The target was the tRNA threonylcarbamoyladenosine biosynthesis protein TsaE from unclassified Flavobacteriales.

Target sequence: MQRCYDISNLDKLSSVALELLTLSDNRIFVIEGELGAGKTTLVKHMCNQLKIVDSVSSPTFSIVNEYWLVNGDKCFHFDFYRLNTLKEAIMLGVDSYFNSGFYCFIEWPDLVKSILPSKYHQIRLTSTNNTRELLYIK

Starting minibinder sequence: SDEELRRRFLAVFERYLEQVDPLARRHPELSAETVEAMAGMARSEIEHAREADLSSPRVRAWLEFAARVMAGILRQ

Predicted starting complex, target first:
Amino acid sequence: MQRCYDISNLDKLSSVALELLTLSDNRIFVIEGELGAGKTTLVKHMCNQLKIVDSVSSPTFSIVNEYWLVNGDKCFHFDFYRLNTLKEAIMLGVDSYFNSGFYCFIEWPDLVKSILPSKYHQIRLTSTNNTRELLYIK
Amino acid sequence: SDEELRRRFLAVFERYLEQVDPLARRHPELSAETVEAMAGMARSEIEHAREADLSSPRVRAWLEFAARVMAGILRQ
């Protein structure tokens, strides 16, 4: 079921982030969009809804970032923009994270789509002039 | 036992970290950024696993699954 949200106003972004997290028990979120479309901002708002208390990994990891949640769970944020091959993702062991049962927020997913679980949330961001839209595809 | 699971996870990830440079030599197509991410990730997972709450079934399942995946990578 597709849904469309106007997220031009940052005040609405937190409520949209919460809604997306409650759509199902599936914890894999694929976030598509051009550079600067707001993907990382959305991920940060979604992480805020999860009550992240500390970063487990240093912010020097540009490809994989790991965060600690208040309930002892983990959240992983992936940015595959700079990966060149699927083999690089495999050598990082990213399929272990995708199958962990923890939250995974995945930016630039094209390279790894073949190793994603069969079910995941697919989100697409667009930014034009004065508007920013979020399309929930599945 | 839970202690054996933690020890096994640490052994695999410590070996993976140890093998990052040999793996990079065998796989010259890996970018320097990816090789650095491999090492950083392994250090983070080792540090986290030392303090992981093993009473959580999700944490235990993660440790077991991740150890198997990383052991498979070591054979490449």

All structures and effects on binding described here were computational predictions, and none was measured.

## Round 1: three substitutions

His27Gln, Met41Trp and Ser44Leu together ranked worse than the starting design, which remained the template. The binder shifted on the target. Position 27 exchanged a hydrogen bond to the target's Lys87 for packing on Met91. In the second helix, Trp41 hydrogen-bonded to the target's Glu66 but gave up methionine's packing against Leu92 and Tyr97, while Leu44 met Val56 in place of serine's bond to Glu66. No single substitution could be blamed.

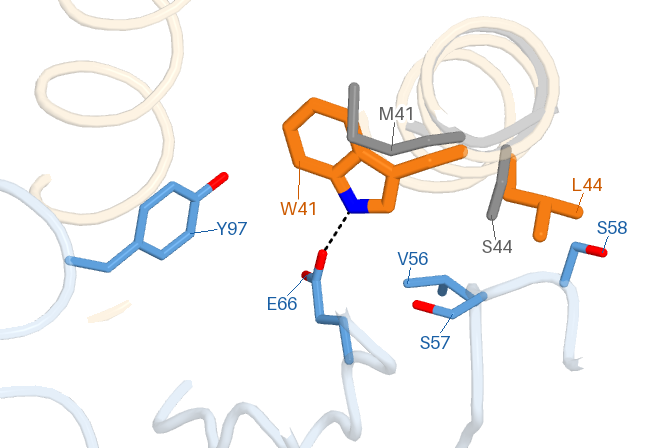
Met41Trp and Ser44Leu near the target's Val56, Glu66 and Tyr97, with the old binder overlaid on the new pose, old side chains in gray, new ones in orange and target residues in blue. Only one of the repeated predictions is pictured each time, with dashes for its possible hydrogen bonds; some don't hold up in repeat predictions, and the text doesn't count them.

## Round 2: position 73

Ile73Tyr, in the third helix, was predicted to diminish binding. Isoleucine had packed against the target's Met91, whereas tyrosine only grazed it, and the binder's Tyr16 and Glu45 lost hydrogen bonds to the target. A compact aliphatic side chain probably fitted against this methionine better than a long, rigid aromatic one.

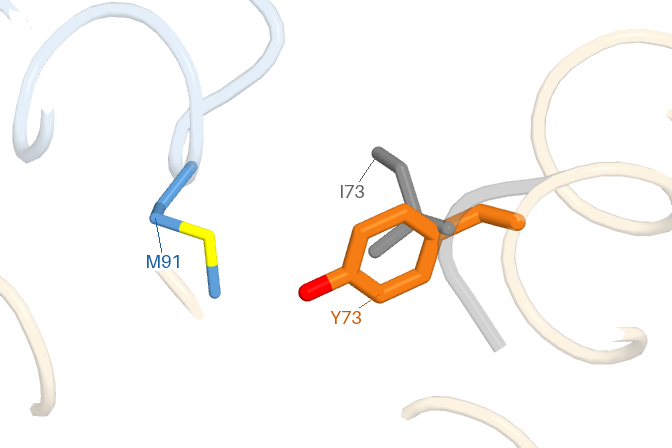
Ile73Tyr beside the target's Met91, with the old binder overlaid on the new pose.

## Round 3: position 30

The predicted effect of Leu30Met was negative. From the loop between the first two helices, both side chains rested on the target's Glu88 and Met91, but the neighboring binder residue Glu29 lost its salt bridge to Lys87. Branched leucine may have held this loop in place better than flexible methionine.

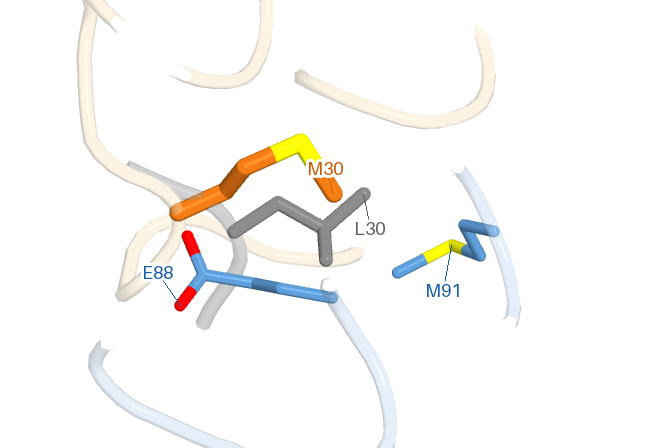
Leu30Met against the target's Glu88 and Met91.

## Round 4: position 16

Tyr16Asp left the ranking essentially unchanged and was not kept. In the first helix, tyrosine had hydrogen-bonded to the backbone of the target's Met91, while aspartate made no lasting contact. The binder's Leu23 and His27 also lost contacts, but its third helix gained packing. The tyrosine's bond therefore seemed dispensable.

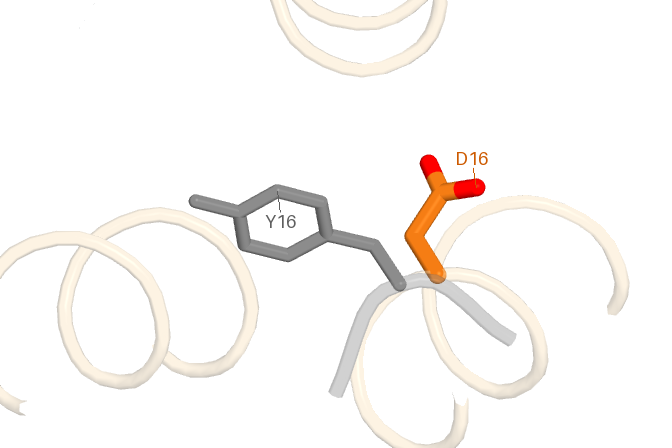
Tyr16Asp, with the old binder overlaid on the new pose and no target residue near enough to show.

## Round 5: position 69

Val69Ile ranked worse than the template. Either residue packed from the third helix onto the target's Ser96, so the extra carbon found no new partner. The binder's His48 lost touch with the target's Val56, but the contacts offered no clear explanation.

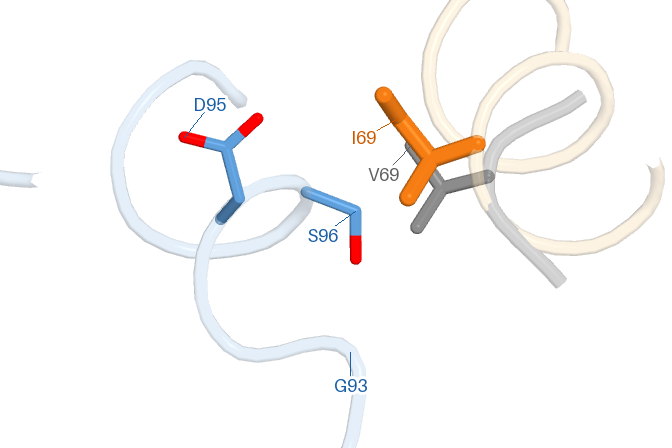
Val69Ile near the target's Gly93, Asp95 and Ser96.

## Round 6: position 34

Thr34Arg was predicted to destabilize the complex severely, and the binder could no longer be placed reliably. Threonine, in the second helix, had hydrogen-bonded to the target's Glu88 while packing against Glu88 and Leu92. Arginine can pair with glutamate, but it was probably too long for a site that suited a small, partly polar residue.

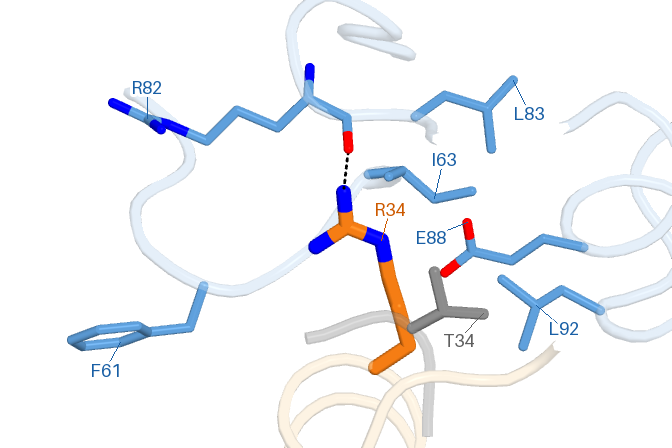
Thr34Arg among the target's Ile63, Arg82, Glu88 and Leu92.

## Round 7: position 41

Met41His had a negative predicted effect. Methionine had lain against both Leu92 and Tyr97 of the target. Histidine packed on Tyr97 and hydrogen-bonded to it, but left Leu92, and the binder's Glu45 lost its own bond to Tyr97. A flexible chain able to reach Leu92 may have suited this spot better than a ring.

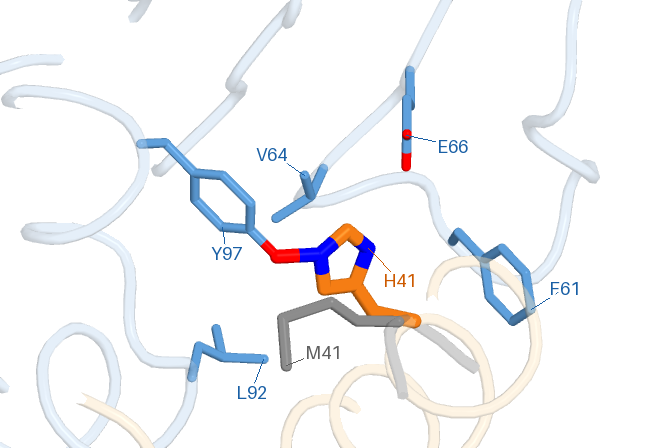
Met41His near the target's Glu66, Leu92 and Tyr97.

## Round 8: position 30

With Leu30Gln the design ranked far worse, and its placement on the target became uncertain. Leucine had covered the target's Met91 and part of Glu88. A polar amide was presumably a poor replacement for that hydrophobic cover.

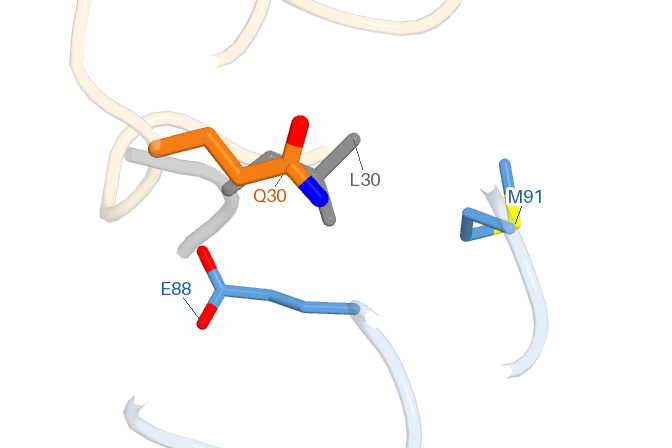
Leu30Gln by the target's Glu88 and Met91, with the variant overlaid on the earlier design's pose.

## Round 9: three substitutions

Combining Tyr16His, Leu30Glu and Ser44Asn was predicted to diminish binding. His16 lacked tyrosine's bond to the backbone of the target's Met91, and Asn44 only brushed Glu66, to which serine had hydrogen-bonded. Glu30 still packed on Met91 but brought a negative charge close to the target's Glu88. That repulsion was a plausible cause, although it was not tested alone.

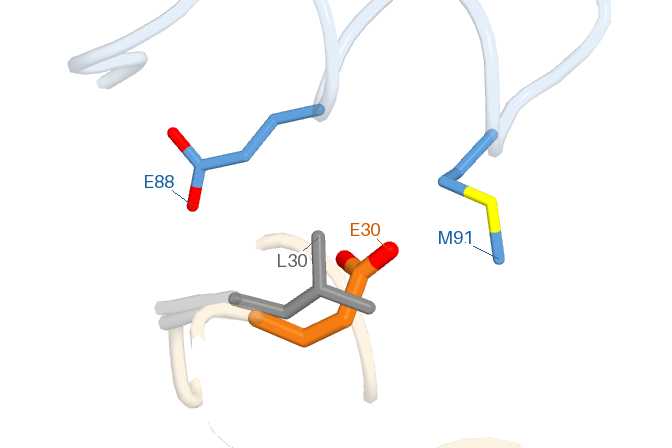
Leu30Glu next to the target's Glu88 and Met91.

## Round 10: three substitutions

Met38Phe, Ser44Tyr and Arg58Gly together had a strongly negative predicted effect, leaving no dependable binding geometry. In the template, Met38 had packed on the target's Met91 and Leu92, and Ser44 had bonded to Glu66. Arg58 had formed a salt bridge with the target's Asp73 and lain against Gly101 and Phe102. Crowding by the new rings, loss of the arginine or a glycine loosening the third helix could each have contributed.

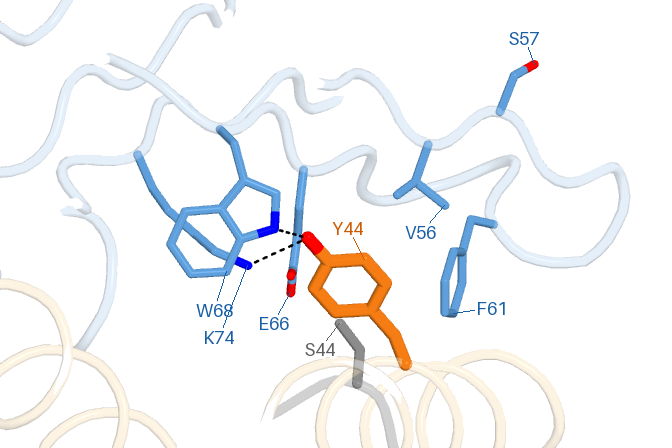
Ser44Tyr near the target's Val56, Glu66, Trp68 and Lys74.

## Round 11: position 38

Met38Glu ranked far below the template and yielded no trustworthy model of the complex. Methionine had reached from the second helix to the target's Met91 and Leu92. Burying a carboxylate against these hydrophobic side chains would be costly, which likely accounted for the drop.

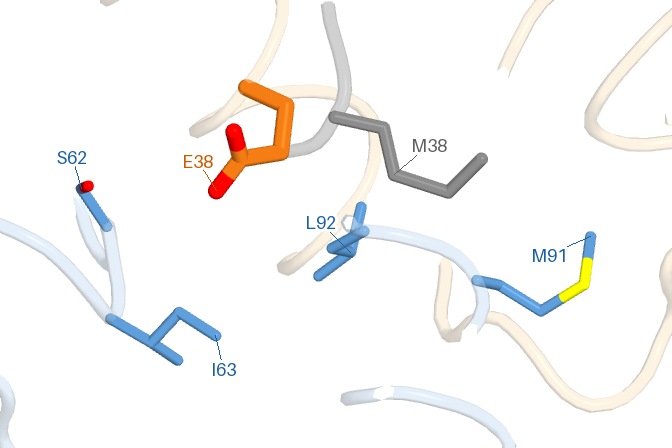
Met38Glu facing the target's Ile63, Met91 and Leu92.

## Round 12: position 33

Glu33Arg was predicted to boost binding, and this design became the template. Glutamate, early in the second helix, had a hydrogen bond to the target's Ser62 and a salt bridge with Arg82. Arginine gave these up and put like charges side by side, though it still packed on Ile63 and Arg82.

The local contacts did not explain the gain. Elsewhere, the binder's Tyr16, His27 and Glu29 lost polar contacts, while Arg58 gained a bond to the backbone of the target's Asn71 and Trp62 settled against Trp68. A small reseating of the binder may have mattered more than the charge.

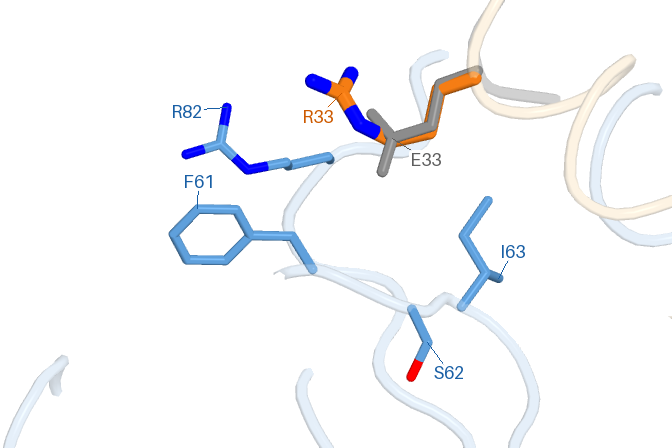
Glu33Arg beside the target's Ser62, Ile63 and Arg82.

## Round 13: three substitutions

Met41Gln, Val59Gln and Phe65Tyr together ranked about level with the template and were not adopted. Gln41 stayed against the target's Leu92 and hydrogen-bonded to its backbone, but no longer packed on Tyr97. Gln59 reached the target's Trp68, where valine had made no steady contact. Tyr65 bonded to the backbone of the target's Ser96 but lost phenylalanine's packing on Tyr97 and Phe102. Gains and losses may have cancelled.

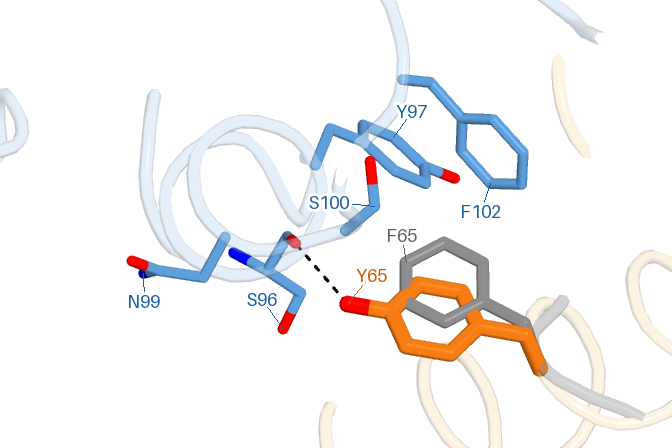
Phe65Tyr near the target's Ser96, Tyr97, Ser100 and Phe102.

## Round 14: position 56

Ser56His was predicted to destabilize the complex markedly. Serine, in the loop before the third helix, had no stable contact with the target, whereas histidine packed on Asn71. The binder's Arg58 lost its bond to that residue's backbone, and Met41 came away from Leu92 and Tyr97. Although some contacts returned elsewhere, the larger side chain seemed to disturb how the binder sat.

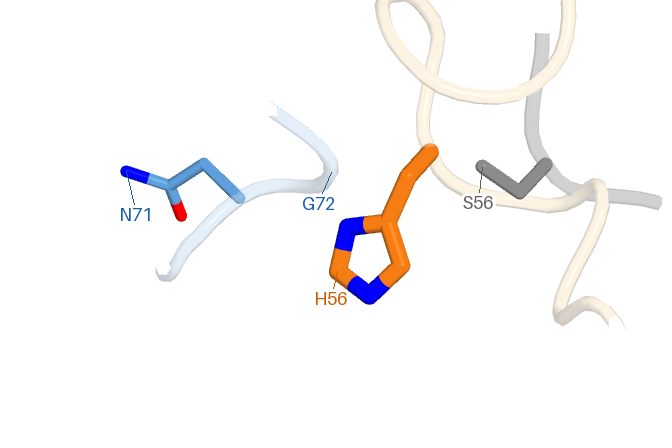
Ser56His next to the target's Asn71 and Gly72.

## Round 15: three substitutions

The predicted effect of Met41Gln, Trp62Phe and Met70Tyr was positive, and all three were carried into the template. Gln41 replaced methionine's packing with hydrogen bonds to the target's Tyr97 and the backbone of Leu92. Phe62 retained tryptophan's contacts with the target's Trp68, Lys74, Phe76 and Phe102, so a smaller ring appeared sufficient for this largely aromatic patch. Position 70 had no persistent target contact with either side chain. The binder's His48 also gained a hydrogen bond to Trp68. The credit could not be divided among the substitutions.

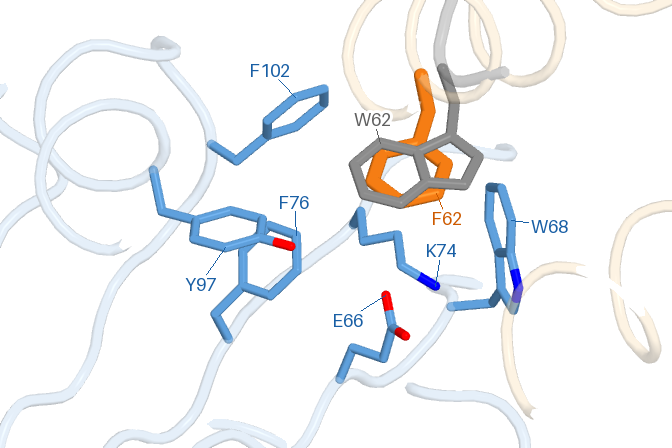
Trp62Phe among the target's Trp68, Lys74, Phe76 and Phe102.

## Round 16: position 65

Phe65Tyr, this time alone, ranked far worse. Phenylalanine had packed from the third helix on the target's Ser96, Tyr97, Ser100 and Phe102. As in round 13, tyrosine bonded to the Ser96 backbone and lost both aromatic partners, and here the binder's His48 and Arg58 lost contacts too. The hydroxyl may have drawn the ring away from useful packing, a cost that the different residues present in round 13 could have offset.

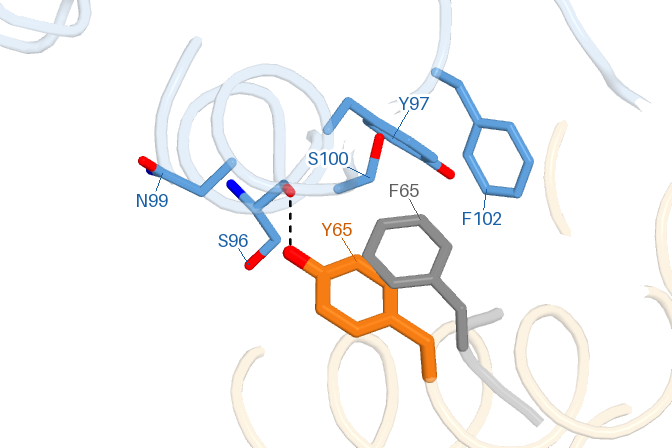
Phe65Tyr alongside the target's Ser96, Tyr97, Ser100 and Phe102.

## Round 17: position 48

His48Asp was predicted to stabilize the complex and entered the template. Near the end of the second helix, aspartate preserved histidine's hydrogen bond and packing with the target's Trp68 and added a salt bridge to Lys74. This pairing apparently outweighed the nearby negative charge of the target's Glu66 and the loss of a bond from the binder's Gln76 to Lys87.

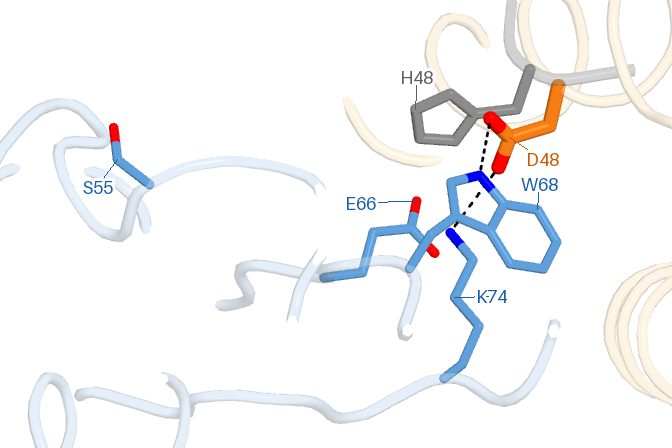
His48Asp near the target's Glu66, Trp68 and Lys74.

## Round 18: three substitutions

Leu30His, Thr34Lys and Ile73Met together were predicted to diminish binding sharply, and no reliable placement emerged. The original residues had all packed on the target's stretch containing Glu88, Met91 and Leu92, with Thr34 also hydrogen-bonding to Glu88. Lys34 echoed the long, charged arginine of round 6 and His30 the polar glutamine of round 8, but their separate effects were unresolved.

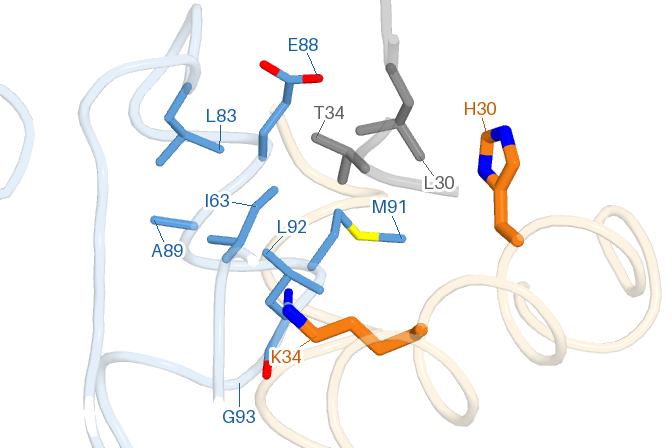
Thr34Lys and Leu30His near the target's Glu88, Met91 and Leu92, with the variant overlaid on the earlier design's pose.

## The final design and the target's preferences

The best design came from round 17 and carried Glu33Arg, Met41Gln, His48Asp, Trp62Phe and Met70Tyr. It ranked far better than the start, with a confidently modelled interface.

Final sequence: SDEELRRRFLAVFERYLEQVDPLARRHPELSARTVEAMAGQARSEIEDAREADLSSPRVRAFLEFAARVYAGILRQ

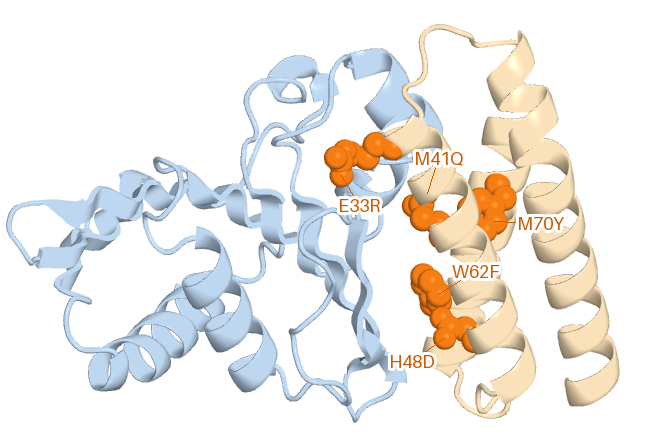
The whole final complex, with the target in pale blue, the binder in pale orange and side chains that differ from the start as orange spheres.

Around the target's Glu88, Met91 and Leu92, the predictions favored closely fitting hydrophobic side chains at binder positions Leu30, Met38 and Ile73. Beside them, the binder's small Thr34 and Ser31 hydrogen-bonded to Glu88. Gln41 was accommodated at the edge of this patch, bonding to the target's Leu92 backbone and Tyr97, though it was never tested alone. Arginine was preferred to glutamate at binder position 33, for unclear reasons.

On the target's surface formed by Trp68, Lys74, Phe76, Tyr97 and Phe102, the best-ranked design used phenylalanines at binder positions 62 and 65. The predictions also favored an acidic residue at 48 to meet Lys74, and the binder's Arg58 lay along the target's Asn71 to Asp73.

The predictions argued against replacing Leu30, especially with a polar residue, and against long basic side chains at binder position 34, an acid at 38, rings at 41 and 56, isoleucine at 69 and tyrosine at 65 or 73. A new hydrogen bond was often no compensation for lost hydrophobic packing.